# Reading a binder's interface with a DinB superfamily protein

A lysine on a helix of the target, a DinB superfamily protein from Sphingobacteriaceae, offers both a charged tip and a greasy stem. The starting design, a 69-residue minibinder, meets it with an aspartate and aromatic rings.

Target sequence: MKNQYNELIQAFDGITNELLQLLHSLTEGQLNGVLIPGKWTPGQLGLHLYKAYAAIYILKGNTKPANRPIDQKVAKIKGVLLNFDNSYEAPVEVIPTGAPVQKRRLLKGLEERVVAYKEVLLHQDLAVICTDFAIPEYGEFTRLEWLWFDTYHTMRHVKQLKQMLQLAKED

Starting binder: SEEELEAFKDLAKSQIKADLDLDSFEELEKEFDKLLKSPDKKIRKKAIKEFLKWFAANFPSFLSDDPSN

Every structure and outcome here is predicted by computation, and none is measured. Each trial is compared with the parent, the best design so far. Residues belong to the binder unless marked as the target's.

## Trial 1: arginine in place of Phe25, tyrosine of Phe59, alanine of Ser61, glutamate of Asp66

Q: How do these four substitutions fare together?

A: The modelled interface deteriorates sharply, with no reliable pose. In the parent, Phe25 rests against target Tyr50 and Lys51, and Phe59 against target Phe133, Ile135, Trp146 and Phe149. Added polarity may suit these surfaces poorly.

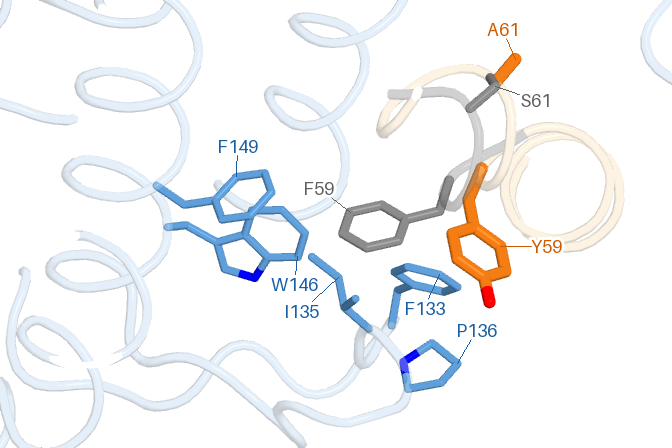
Tyrosine in place of Phe59 and alanine of Ser61, with target Phe133 and Trp146 (old side chains gray, new orange, target blue). In every panel, a dashed line is a polar contact in that particular model; a bond that most other predictions lack is treated as absent in the text.

## Trial 2: tryptophan in place of Asp66

Q: What does a bulky ring do here?

A: The prediction hardly moves. Trp66 finds no lasting partner, and the salt bridges from Asp66 to target Lys39 and Asp19 to target Lys51 disappear, so both seem dispensable in this parent.

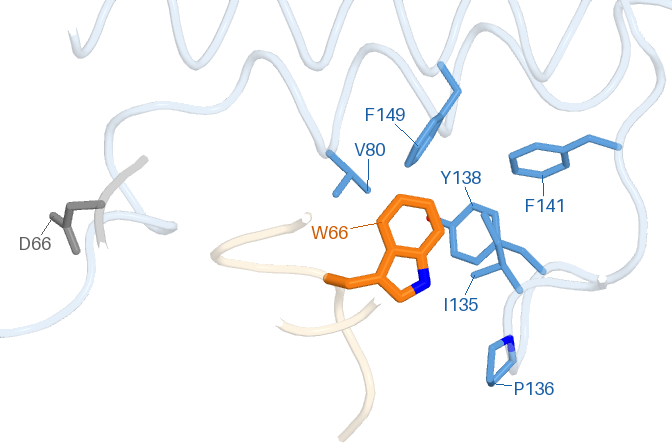
Tryptophan in place of Asp66, the old binder overlaid on the new pose, with target Tyr138 and Phe141.

## Trial 3: serine in place of Asp19, tyrosine of Leu22, lysine of Ala56, valine of Leu63

Q: What follows from changing size and charge together?

A: The set is computed to be strongly unfavorable, and its placement is uncertain. Leu22 normally meets target Leu47, Tyr50 and Arg105, while Ala56 and Leu63 touch target Phe133 and Phe149 respectively. Disturbed nonpolar packing is a plausible cause.

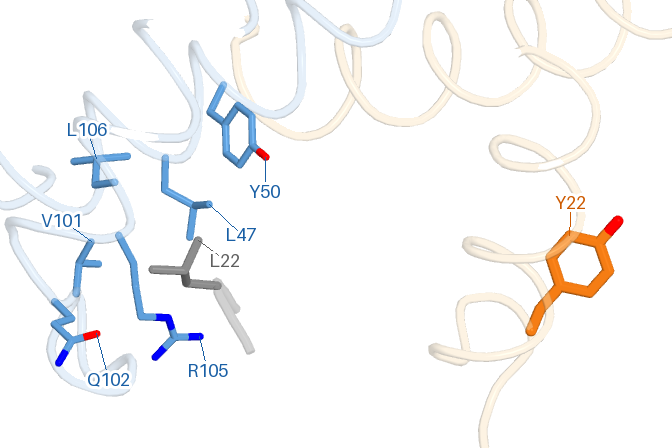
Tyrosine in place of Leu22, overlaid on the parent's pose, with target Leu47, Tyr50 and Arg105.

## Trial 4: glutamate in place of Asp19

Q: Does the acid's length matter?

A: Predicted binding is about unchanged. Glutamate keeps the charge but only grazes target Lys51, giving up the salt bridge.

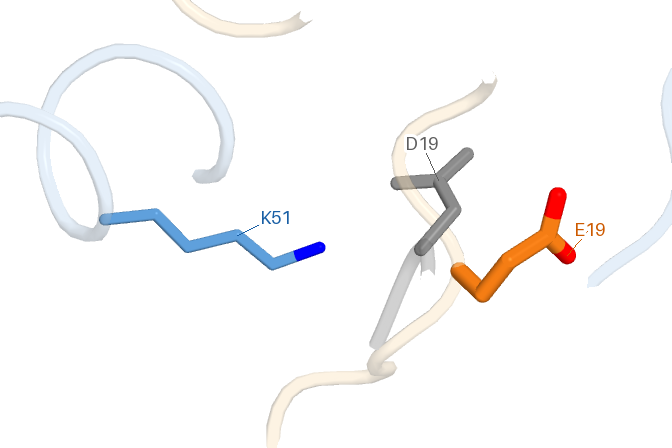
Glutamate in place of Asp19, with target Lys51.

## Trial 5: proline in place of Leu20, tyrosine of Phe32, phenylalanine of Trp54, serine of Asp66

Q: What if loops and rings change together?

A: The variant comes out level in the prediction, so the starting design remains the parent. Pro20 keeps the backbone hydrogen bond to target Lys51, and Tyr32 stays against target Tyr57. Phe54 leaves target Lys51, while Ser66 touches target Lys39 without a salt bridge.

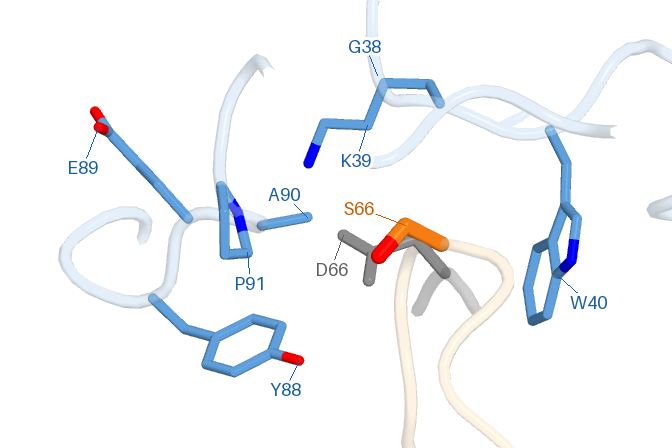
Serine in place of Asp66, with target Lys39 and Trp40.

## Trial 6: proline in place of Ser68

Q: How does a stiffer tail fare?

A: It is predicted to improve binding and is carried forward. Serine has no stable partner, whereas proline lies against target Val92, and its ring may steady the tail. Elsewhere, Leu20 trades its hydrogen bond to target Lys51 for contact with target Trp40, Gln44 and Leu47.

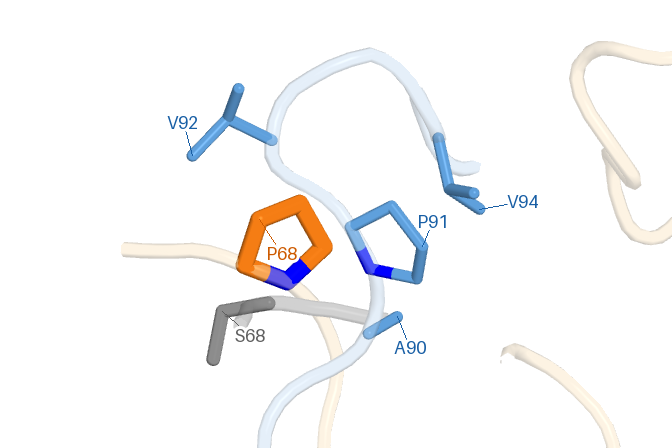
Proline in place of Ser68, with target Pro91 and Val92.

## Trial 7: leucine in place of Asp65

Q: What happens when this acid becomes nonpolar?

A: The design comes out behind in the prediction. Asp65 forms a salt bridge with target Arg156 and hydrogen bonds with target Tyr88 and Gln160. Leucine merely brushes this site, suggesting that the carboxylate holds the polar network together.

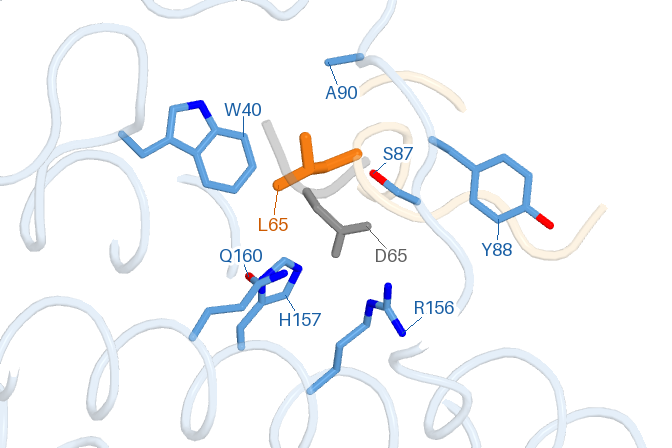
Leucine in place of Asp65, with target Tyr88, Arg156 and Gln160.

## Trial 8: arginine in place of Lys17 and Leu20, proline of Asp19 and Leu22

Q: How does the approach to helix 2 respond?

A: The modelled interface deteriorates greatly. Arg17 gains a salt bridge with target Glu93, but Arg20 gives up leucine's packing around target Trp40 and Leu47, and Pro22 loses target Tyr50 and Arg105. The prolines may also distort the backbone.

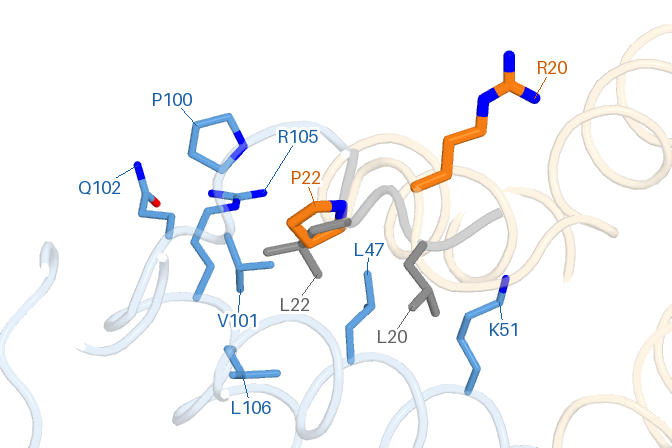
Proline in place of Leu22 and arginine of Leu20, with target Leu47 and Val101.

## Trial 9: glutamate in place of Asp33, alanine of Leu52, tryptophan of Phe59, glycine of Asp66

Q: What if two side chains grow and two shrink?

A: The combination is computed to be favorable and becomes the parent. Trp59 keeps phenylalanine's hydrophobic partners and adds target Pro136, while Glu33 adds packing to its hydrogen bond with target Tyr57. These gains may outweigh the contacts shed at Ala52 and Gly66, though neither is tested alone.

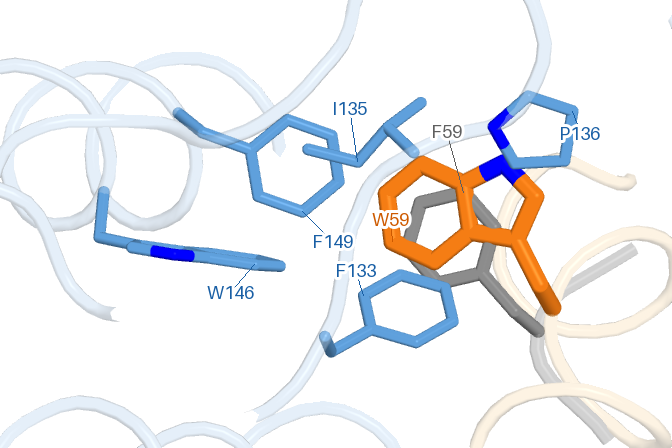
Tryptophan in place of Phe59, with target Phe133, Pro136 and Trp146.

## Trial 10: isoleucine in place of Leu22 and Phe25, leucine of Phe32 and Pro67

Q: Are nonpolar side chains interchangeable here?

A: These substitutions are predicted to impair binding severely. Ile22 loses target Leu47, Ile25 loses target Ala54, and Leu67 leaves proline's seat on target Lys39, Trp40 and Pro96. Shape appears to matter beyond greasiness.

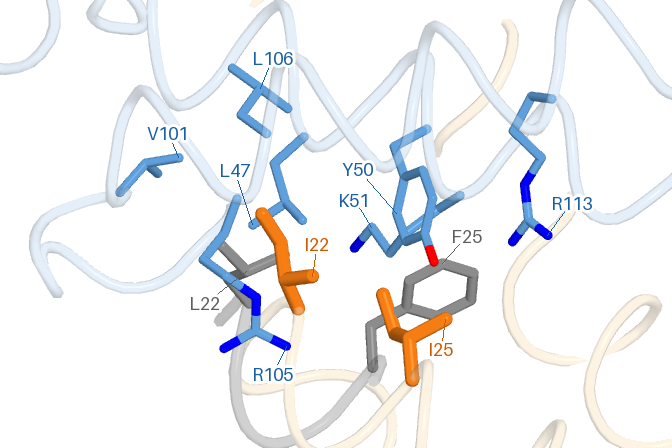
Isoleucine in place of Leu22 and Phe25, with target Leu47, Tyr50 and Lys51.

## Trial 11: arginine in place of Ser61

Q: What does a positive charge do here?

A: It is computed to be neutral and is not kept. Serine scarcely reaches the target. Arginine touches target Val94 but nears the like charge of target Lys51, and the effects may cancel.

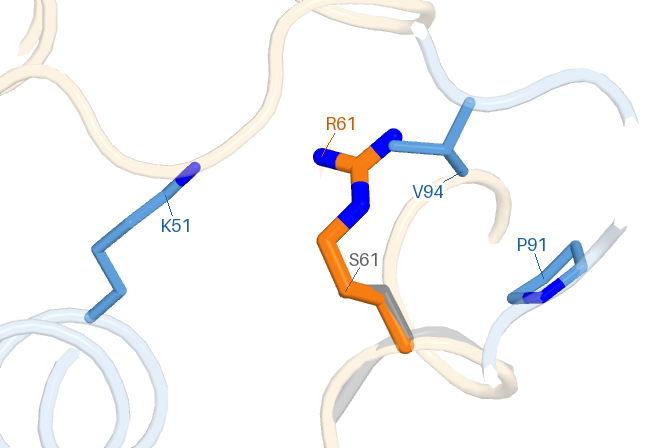
Arginine in place of Ser61, with target Lys51 and Val94.

## Trial 12: asparagine in place of Asp19, aspartate of Glu33 and Pro68, alanine of Phe55

Q: What comes of moving acids and removing rings?

A: The variant falls far behind in the prediction. Phe55 spans target Ala54, Ala55, Ile58, Phe133 and Trp146; alanine retains only target Phe133, probably leaving a hollow. Asp33 loses target Tyr57, and Asp68 bridges to target Lys39 but approaches acidic target Glu89. Asn19 picks up target Val94. The blame cannot be apportioned.

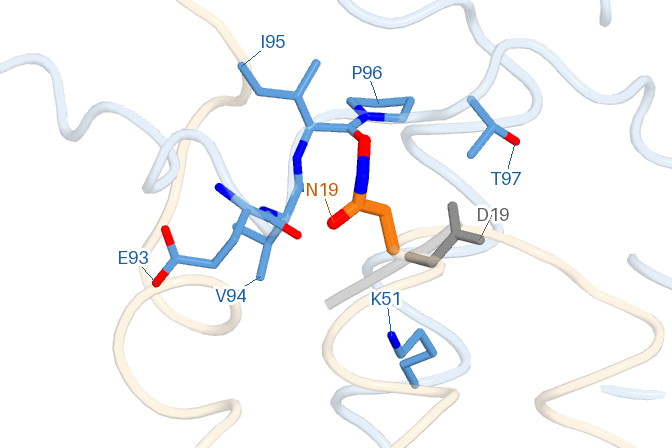
Asparagine in place of Asp19, with target Lys51 and Val94.

## Trial 13: valine in place of Ala12, glycine of Asp21, tyrosine of Phe32, arginine of Ile48

Q: What do substitutions around the rim do?

A: The modelled interface improves, and all four are carried forward. Their own contacts do not explain why: Val12 has no steady partner, Gly21 and Arg48 only skim the target, and Tyr32 stays on target Tyr57. Nearby, Asp19 regains its salt bridge and Leu20 its backbone hydrogen bond to target Lys51.

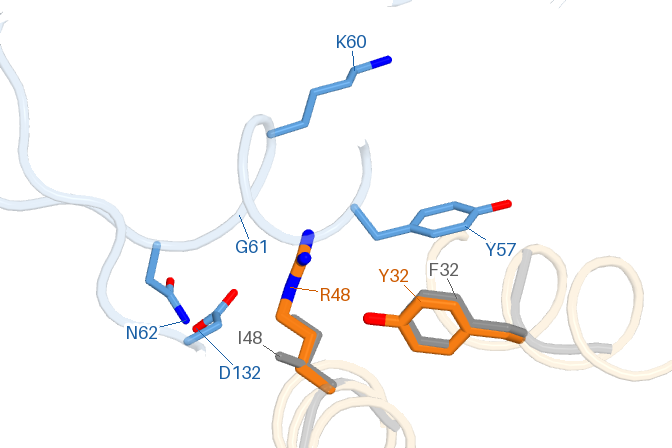
Arginine in place of Ile48 and tyrosine of Phe32, with target Tyr57 and Asp132.

## Trial 14: alanine in place of Leu22, methionine of Phe51, threonine of Phe62, asparagine of Ser64

Q: How does a mostly leaner set fare?

A: It is computed to be highly unfavorable, and the pose shifts. Ala22 loses leucine's contacts, Thr62 leaves target Lys51 and Ala52, and Asn64 leaves target Ala90, although Met51 still meets target Tyr57. Lost hydrophobic bulk may let the binder slide.

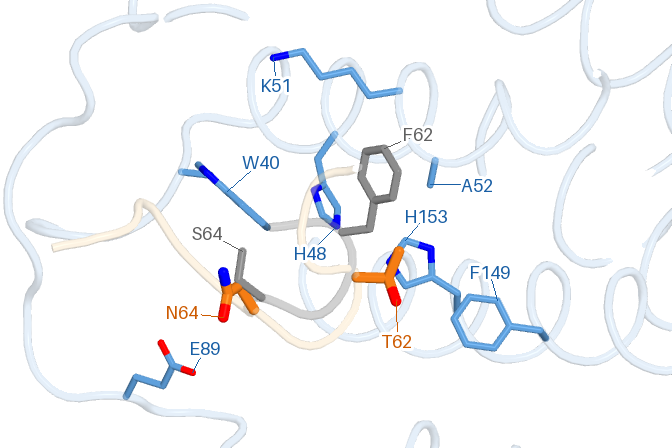
Threonine in place of Phe62 and asparagine of Ser64, with target His48, Lys51 and His153.

## Trial 15: serine in place of Ala18 and Pro68, glycine of Pro60, aspartate of Gly66

Q: What follows from exchanging these small residues?

A: Together they are predicted to impair binding. Asp66 pairs with target Lys39, but Ser68 loses proline's contacts with target Ala90, Val94 and Pro96. Backbone bonds from Lys17 and Asp19 to target Ile95 also vanish. Greater flexibility may contribute.

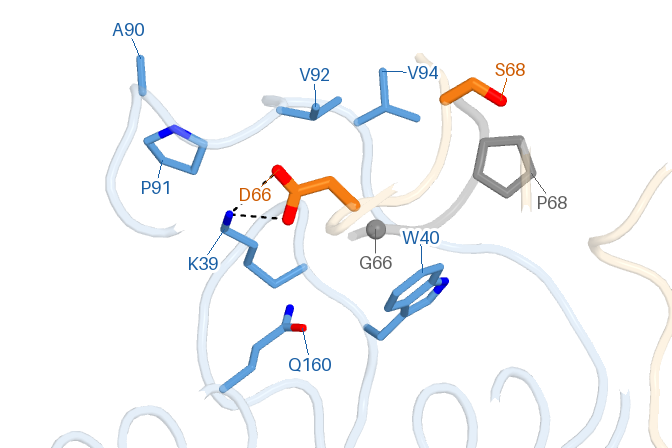
Aspartate in place of Gly66 and serine of Pro68, with target Lys39, Ala90 and Val94.

## Trial 16: aspartate in place of Gly66

Q: What does this aspartate do alone?

A: The prediction is essentially a tie, and glycine stays. The salt bridge to target Lys39 returns without evident benefit, suggesting that other substitutions drive trials 9 and 15.

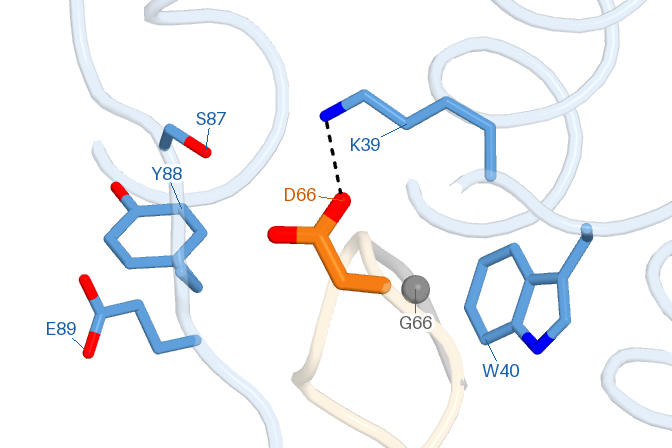
Aspartate in place of Gly66, with target Lys39 and Trp40.

## Trial 17: asparagine in place of Asp19

Q: How does an amide compare with the acid?

A: It comes out behind in the prediction. The salt bridge to target Lys51 becomes a hydrogen bond, and Lys17 loses its backbone pairing with target Ile95. Since trials 2 and 4 lose that bridge harmlessly, the disturbed pairing may matter more.

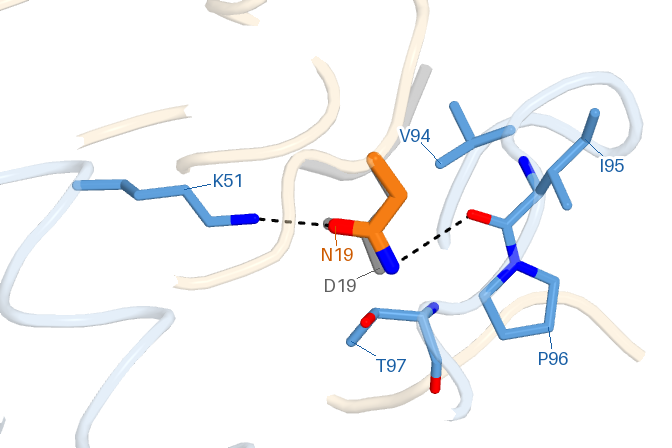
Asparagine in place of Asp19, with target Lys51 and Ile95.

## The resulting design and what the target wants

The best design, from trial 13, also carries the substitutions of trials 6 and 9, and comes out far ahead of the start in the prediction.

Final binder: SEEELEAFKDLVKSQIKADLGLDSFEELEKEYEKLLKSPDKKIRKKARKEFAKWFAANWPSFLSDGPPN

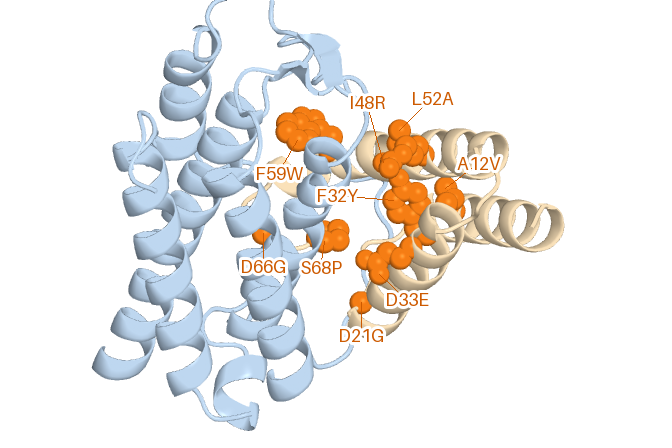
The final complex, with the target pale blue, the binder pale orange and side chains that differ from the start as orange spheres.

The predictions favor a large hydrophobic core: Phe55 and Trp59 on the patch around target Phe133 and Trp146, and Leu22, Phe25 and Phe62 along the target helix bearing Tyr50 and Lys51. The evidence for each comes from grouped substitutions. Acids border this core, with Asp23 and Glu26 facing target Arg105, Glu29 facing target Arg113, and Glu33 facing target Tyr57.

Single substitutions give firmer guidance. The predictions favor proline at binder position 68 against the target loop, aspartate at 65 beside target Arg156, and an acid at 19 near target Lys51. Binder positions 61 and 66 appear tolerant. The models disfavor combinations that shrink, reshape or add charge to the core, and an extra salt bridge does not by itself promise better predicted binding.